The surface covered here is mostly a sheet of strands with a greasy middle, where methionines, a leucine, a valine and an isoleucine sit close together. Charged residues ring that patch, both on the strands and in the nearby loops. It belongs to a DUF5659 domain-containing protein from Methanospirillum, and the binder is an 86-residue minibinder made of helices. Everything below, structures and outcomes alike, is computed; nothing has been measured in an assay.

Target sequence: MNILKRKRTSKCTSGALVHEYTLSEPVDMSFIGLLGSFGSVEKKVMGDLVMFTFQKDEWFTLKGMSDDPIFYTTCQKSDSKAAEEFIDNLLTTYNNQQQEDGSGV

Starting binder sequence: DKERLEEILERARRKIRREGRFSEEEQEELYFILRAGLREGEPPEDPAEMIRSVYRYAKSKGIDSETIYEALYVLFSVLLEMEEEA

The predicted pose of the binder on its target:
Amino acid sequence: MNILKRKRTSKCTSGALVHEYTLSEPVDMSFIGLLGSFGSVEKKVMGDLVMFTFQKDEWFTLKGMSDDPIFYTTCQKSDSKAAEEFIDNLLTTYNNQQQEDGSGV
Amino acid sequence: DKERLEEILERARRKIRREGRFSEEEQEELYFILRAGLREGEPPEDPAEMIRSVYRYAKSKGIDSETIYEALYVLFSVLLEMEEEA
């Protein structure tokens, strides 16, 4: 799973930075489960559809939907670099877990 | 059916207004996305497919992900409340 596109949205009215991430593959339940090890995840479930909100401490929010390659993040301007580093670490961790699963084939 | 759709949209409009965190412009935009997304074709009977229909509509119009997901969270909440009441 890699970042294909990162776009700052023009709808920043509260002084917070909002970024849209487009991933190389859709978010799955393994990804949502991994988020739970880094912070709190709130889920809304309807059938096989899961919408989730990830919160890391009080400075970073990530929202998305299962089976969707897009999520968006919100943080303060002063936290922008930490947010990028967190996302990079999150994806590295996810990819390492998937490589271990794939090597068992 | 059209009566269920009108109830969904009316509940959504009230919920958007009660949130208190949306400007009037944001409220109008969220409501328009829901109305247009659910009415663009035959609205699906399955609540999850209603969510997907609005999502696909909004993406096709180039609407940003933050706005889309705020609209979907409203629709999600309305549909869950209506199922609980039924």

On the target, V45, M46, L49 and M51 form much of the greasy middle, with E20, K44, K63 and Y72 on neighboring strands and K11, D48 and D68 in loops. The starting binder meets them mainly with helices 3 and 4. Its I51, F76, L79 and L80 cover the methionine and leucine patch, its R52 pairs with the target's D48, and its Y69 reaches toward M65, D68 and Y72.

### Y69F on helix 4

Is the Y69F candidate predicted to improve on the starting design? No, it's on par, so the starting design stays the running best. The binder's Y69 lies against M51, G64, M65 and Y72, and its hydroxyl allows hydrogen bonds to D68 and the backbone of I70. F69 gives up both bonds but keeps those four packing contacts. The shared aromatic ring probably preserves most of what this position offers.

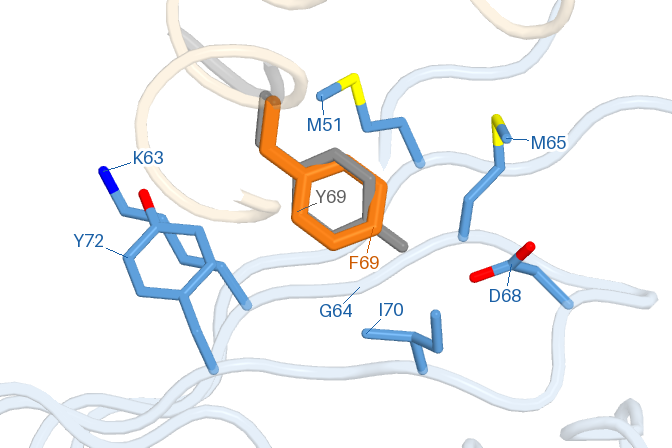
Y69F, with the old side chain in gray, the new one in orange and target residues including M51, M65, D68 and Y72 in blue. These views use one predicted model apiece and draw its polar contacts as dashes; a bond that most other predictions lack is treated as absent in the text.

### K59R on helix 3

Does K59R raise, lower or preserve predicted binding? It raises it, by a large margin, and R59 is carried forward. In the starting design, K59 makes only slight contact with the target's E20 and I70. R59 forms a salt bridge with E20 and lies against I70. Both side chains are positive, so charge alone doesn't separate them; arginine's larger charged group may engage E20 more fully. The gain comes even though the binder's Y69 loses its hydrogen bonds to D68 and the backbone of I70.

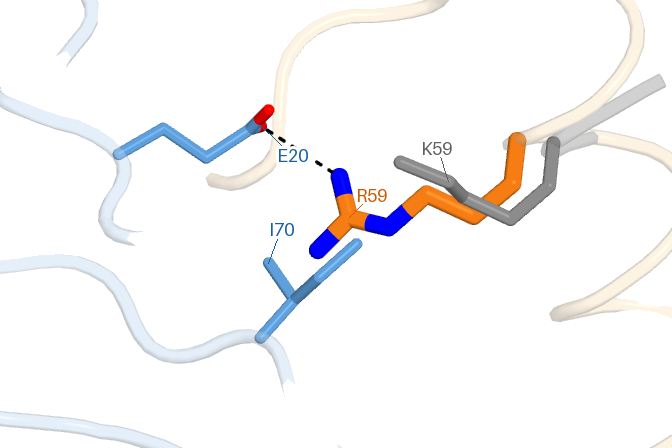
K59R beside the target's E20 and I70.

### D64T in the loop before helix 4

Would D64T help or hurt the modelled interaction? Hurt, so the running best keeps D64. This aspartate sits at the edge of the interface, against the target's T9. T64 has no steady contact with the target. Threonine also lacks aspartate's negative charge, which may matter with the target's positive K11 nearby.

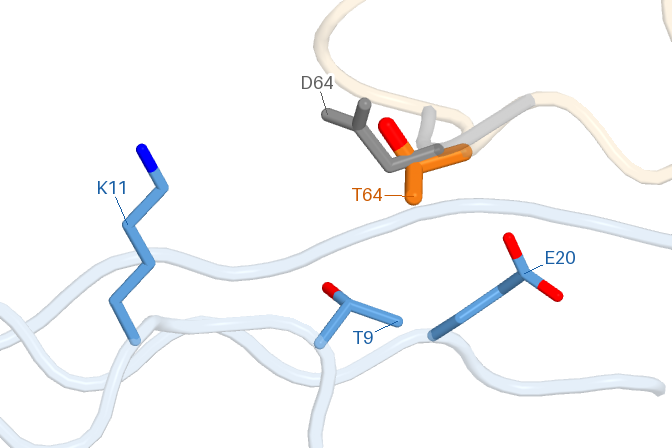
D64T near the target's T9, K11 and E20.

### Y55R on helix 3

Is the predicted effect of Y55R on affinity positive, negative or null? Null, and Y55 stays. Y55 packs against M65 and D68 and hydrogen-bonds to D68. R55 still touches M65 and swaps the hydrogen bond for a salt bridge with D68. Meanwhile the binder's R59 turns from E20 to D68. The new charge pairing may be offset by the one lost at E20.

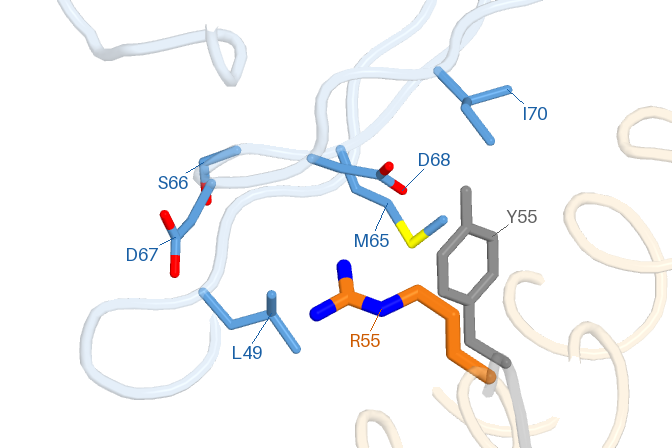
Y55R beside target residues including M65 and D68.

### R59F on helix 3

What's the predicted effect of R59F on binding? Negative, and strongly so; R59 remains. The arginine's salt bridge with E20 and its packing on I70 both disappear, and F59 rests on Y72 instead. Phenylalanine has no charge to offer E20, a likely part of the loss. The whole pose also shifts, so the damage can't be pinned on that one contact.

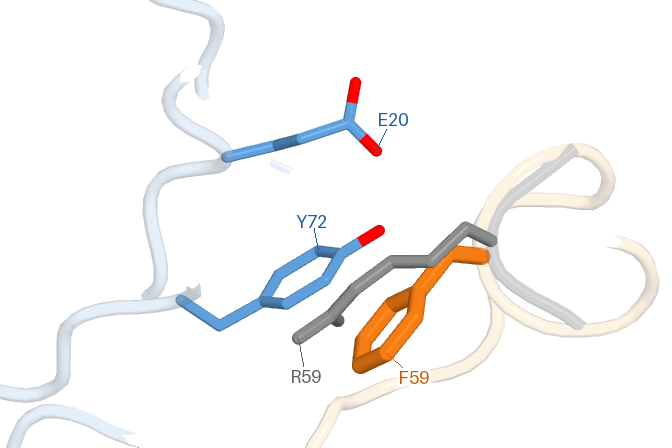
R59F beside the target's E20 and Y72, with the old binder laid onto the new pose.

### F76M on helix 4

Is the F76M candidate predicted to be an improvement over the running best? No, it's on par, and F76 stays. F76 covers K44, V45 and M46 in the greasy middle of the site. M76 keeps K44 and M46, drops V45 and picks up M51. Both side chains are large and nonpolar, which probably explains why one can stand in for the other.

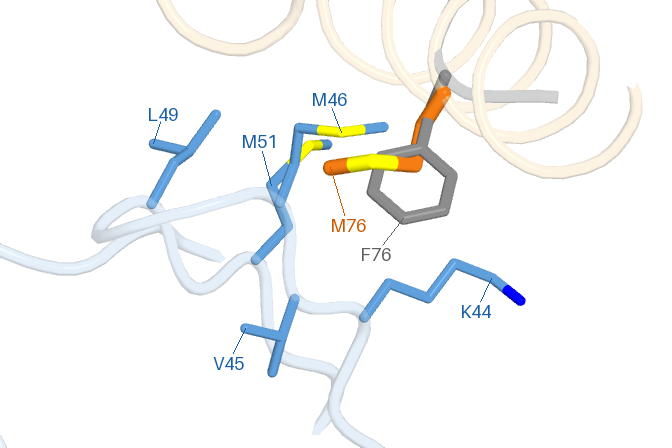
F76M against target residues including K44, V45, M46 and M51.

### S65K on helix 4

Does S65K raise, lower or preserve predicted binding? It lowers it, by a wide margin, so S65 stays. S65 is a small residue that hydrogen-bonds to E20 and sits against Y72. K65 packs on E20 and I70 and gains a salt bridge with D68, yet the binder's R59 loses its contact with I70 and Y55 its packing on D68. The long lysine probably crowds a spot that suits a small side chain.

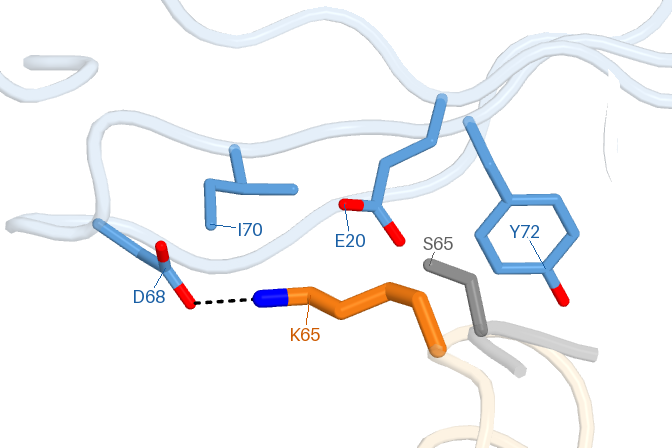
S65K beside the target's E20, D68, I70 and Y72.

### S77N on helix 4

Would S77N help or hurt the modelled interaction? Help, and N77 joins R59 in the running best. S77 has no steady contact with the target, and N77 only grazes K44. The binder's L79 even loses its packing on M46. The contacts don't explain this gain.

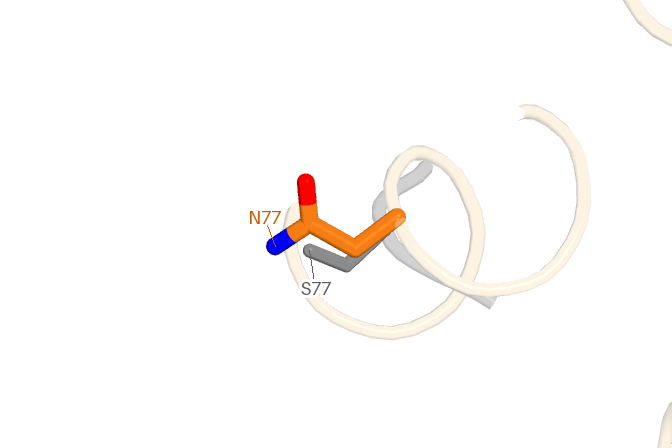
S77N, in a view with no target residue close enough to be drawn.

### Y55R, now alongside N77

Is the predicted effect of Y55R on affinity positive, negative or null in this newer background? Negative, so Y55 stays. R55 again gains a salt bridge with D68, this time keeping its packing on both M65 and D68. R59 again leaves E20 for D68, and now the binder's A48 and I51 lose their contacts with M46. Two positive side chains sharing one aspartate, with E20 left unpaired, may be a poor trade.

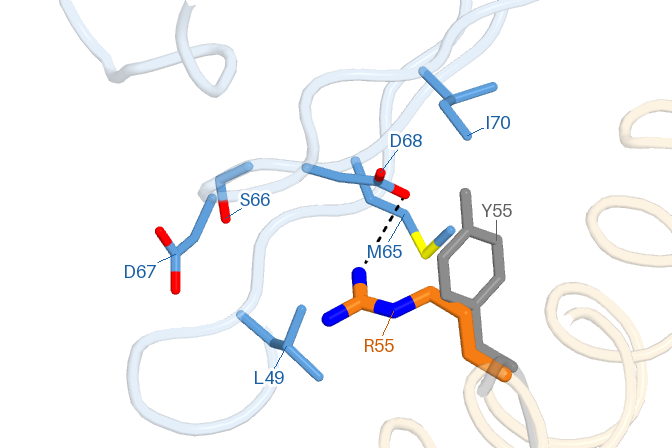
Y55R beside target residues including M65 and D68, in the background that carries N77.

### A48Y on helix 3

What's the predicted effect of A48Y on binding? Negative, and A48 is retained. The small alanine packs on M46. Y48 contacts L49 instead, while the neighboring R52 loses both its salt bridge with D48 and its packing on L49. The likeliest reason is size: a tyrosine here seems to disturb what R52 was doing.

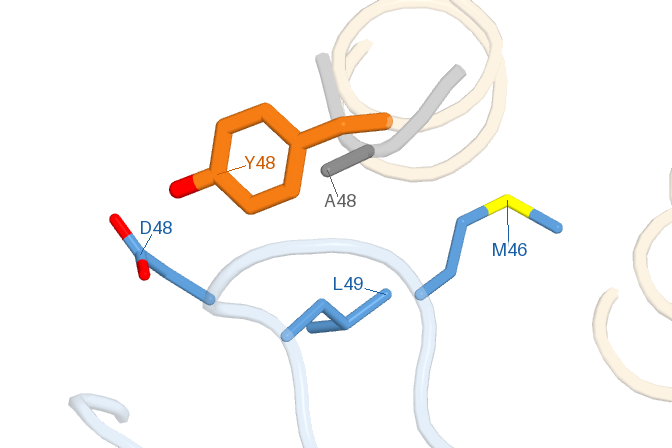
A48Y near the target's M46, D48 and L49.

### L80K on helix 4

Is the L80K candidate predicted to be an improvement over the running best? Yes, an improvement, and K80 is carried forward with R59 and N77. L80 makes only light contact with M46. K80 packs on M46 and adds a side-chain hydrogen bond to the backbone of V45, while the binder's L79 regains its contact with M46. Lysine suits such an edge because its long carbon chain can lie on a greasy neighbor while its charged end finds a polar partner.

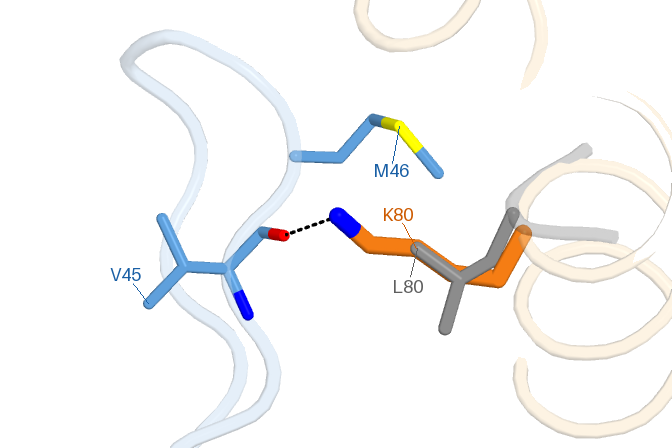
L80K beside the target's V45 and M46.

### E66L on helix 4

Does E66L raise, lower or preserve predicted binding? It lowers it, so E66 stays. E66 packs on V18 and Y72; L66 keeps only Y72. Leucine is greasier, but here that doesn't translate into more contact, and the lost V18 packing may account for some of the drop. The binder's D64 also moves onto K11.

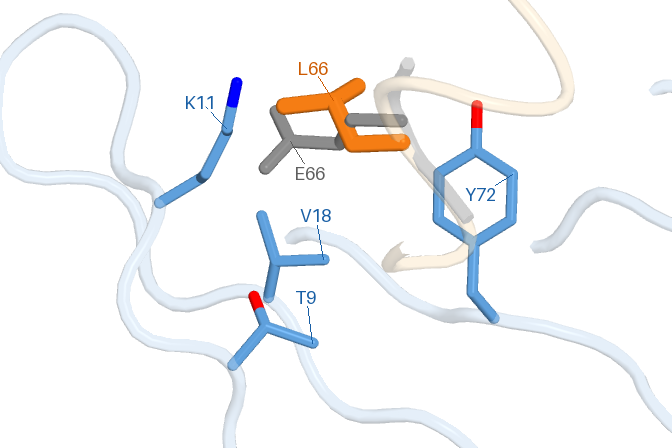
E66L near the target's T9, K11, V18 and Y72.

### Y69T on helix 4

Would Y69T help or hurt the modelled interaction? Neither, really, and Y69 stays. In this background Y69 packs on G64 and Y72 and hydrogen-bonds to the backbone of M65. The much smaller T69 stays on Y72 and hydrogen-bonds to it, though the binder's S65 loses its packing on E20 and its backbone hydrogen bond there. With F69 also on par earlier, this position looks tolerant.

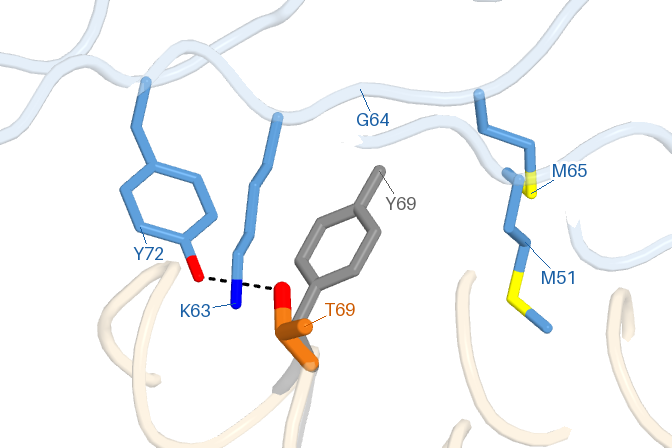
Y69T beside target residues including G64, M65 and Y72.

### E26D on helix 2

Is the predicted effect of E26D on affinity positive, negative or null? Null, leaving E26 in place. E26 only brushes K11, and D26, with the same charge on a shorter side chain, has no steady contact at all. So little was at stake that the flat result is unsurprising.

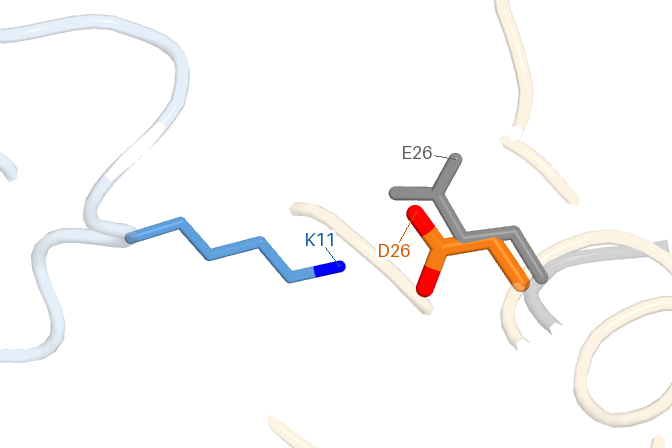
E26D near the target's K11.

### D64E in the loop before helix 4

What's the predicted effect of D64E on binding? Neutral, and D64 stays. D64 barely meets E20 in this background. E64 reaches farther, packing on T9 and K11 and forming a salt bridge with K11. That new pairing brings no predicted gain, perhaps because it lies at the interface's exposed rim.

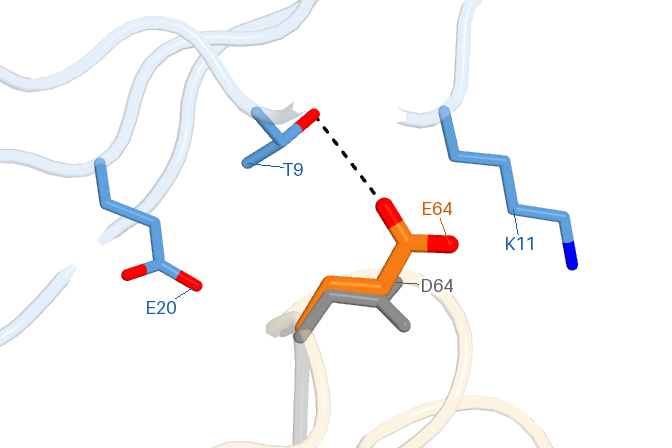
D64E near the target's T9, K11 and E20.

### S65A on helix 4

Is the S65A candidate predicted to be an improvement over the running best? No, it's a step backward, and S65 stays. A65 still packs on E20 and Y72, but the hydrogen bonds to E20 are gone, both the one from serine's side chain and the one from the binder's backbone. Alanine is about the right size but has no hydroxyl, so the lost polar contact is the probable cause.

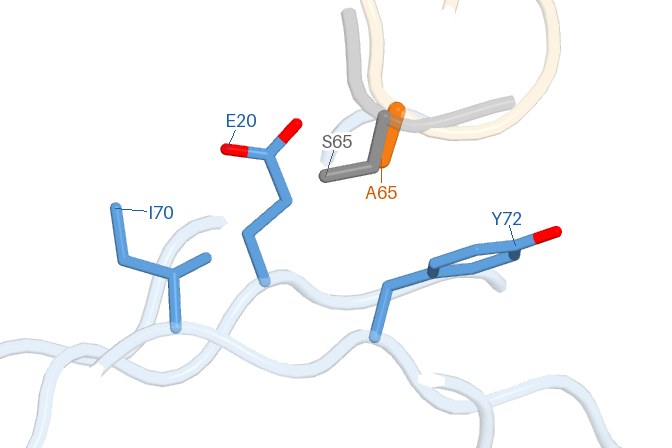
S65A beside the target's E20, I70 and Y72.

### I51R on helix 3

Does I51R raise, lower or preserve predicted binding? It lowers it, by a large margin, and I51 stays. I51 packs on M46 and L49 in the greasy middle. R51 keeps L49 and gains a salt bridge with D48, but loses M46, and the pose is different. A charged side chain probably fits poorly in this nonpolar setting, although the changed pose clouds the comparison.

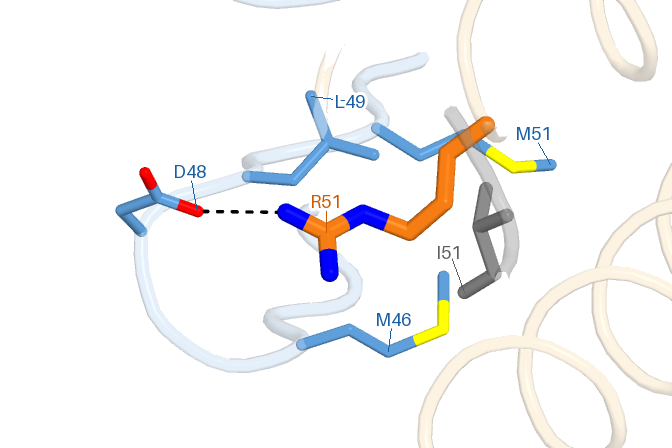
I51R near the target's M46, D48, L49 and M51.

### The best design and what this target wants

The overall best is the starting design with K59R + S77N + L80K, predicted to be far better than the start.

Final binder sequence: DKERLEEILERARRKIRREGRFSEEEQEELYFILRAGLREGEPPEDPAEMIRSVYRYARSKGIDSETIYEALYVLFNVLKEMEEEA

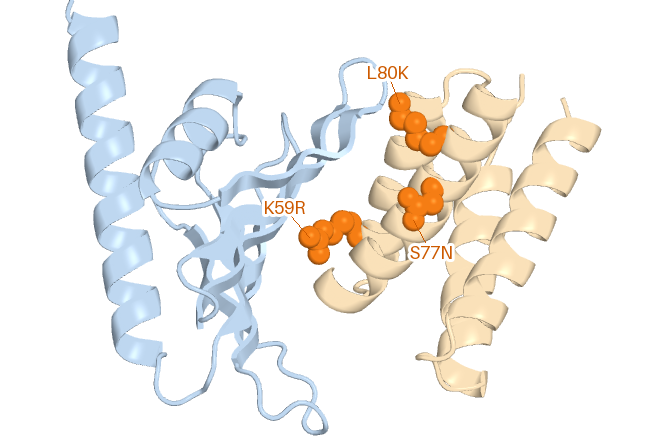
The whole final complex, with the target in pale blue, the binder in pale orange and the side chains that differ from the start as orange spheres.

For the greasy patch around M46, L49 and M51, the predictions favor nonpolar side chains from the binder. I51 should stay nonpolar rather than become arginine, and position 76 accepts either phenylalanine or methionine. A48 is better small than as tyrosine. L72, Y73 and L79 also touch this patch, but no edit tested them.

Around the rim, charge and size both count. Position 59 favors arginine, which can pair with E20, over lysine and especially over phenylalanine. Position 65 wants a small side chain that can hydrogen-bond: alanine loses ground, and lysine loses far more. Glutamate beats leucine at 66, and 64 accepts either acid but not threonine. Lysine at 80 serves both M46 and the backbone of V45.

Y55 is the safer choice over arginine, which was level once and worse once. Position 69 tolerates tyrosine, phenylalanine or threonine, so it offers little leverage. Asparagine at 77 is favored for reasons the contacts don't show.

The thing to avoid is judging an edit by its new salt bridge alone. R55, K65, E64 and R51 each gain one, and none is predicted to improve binding.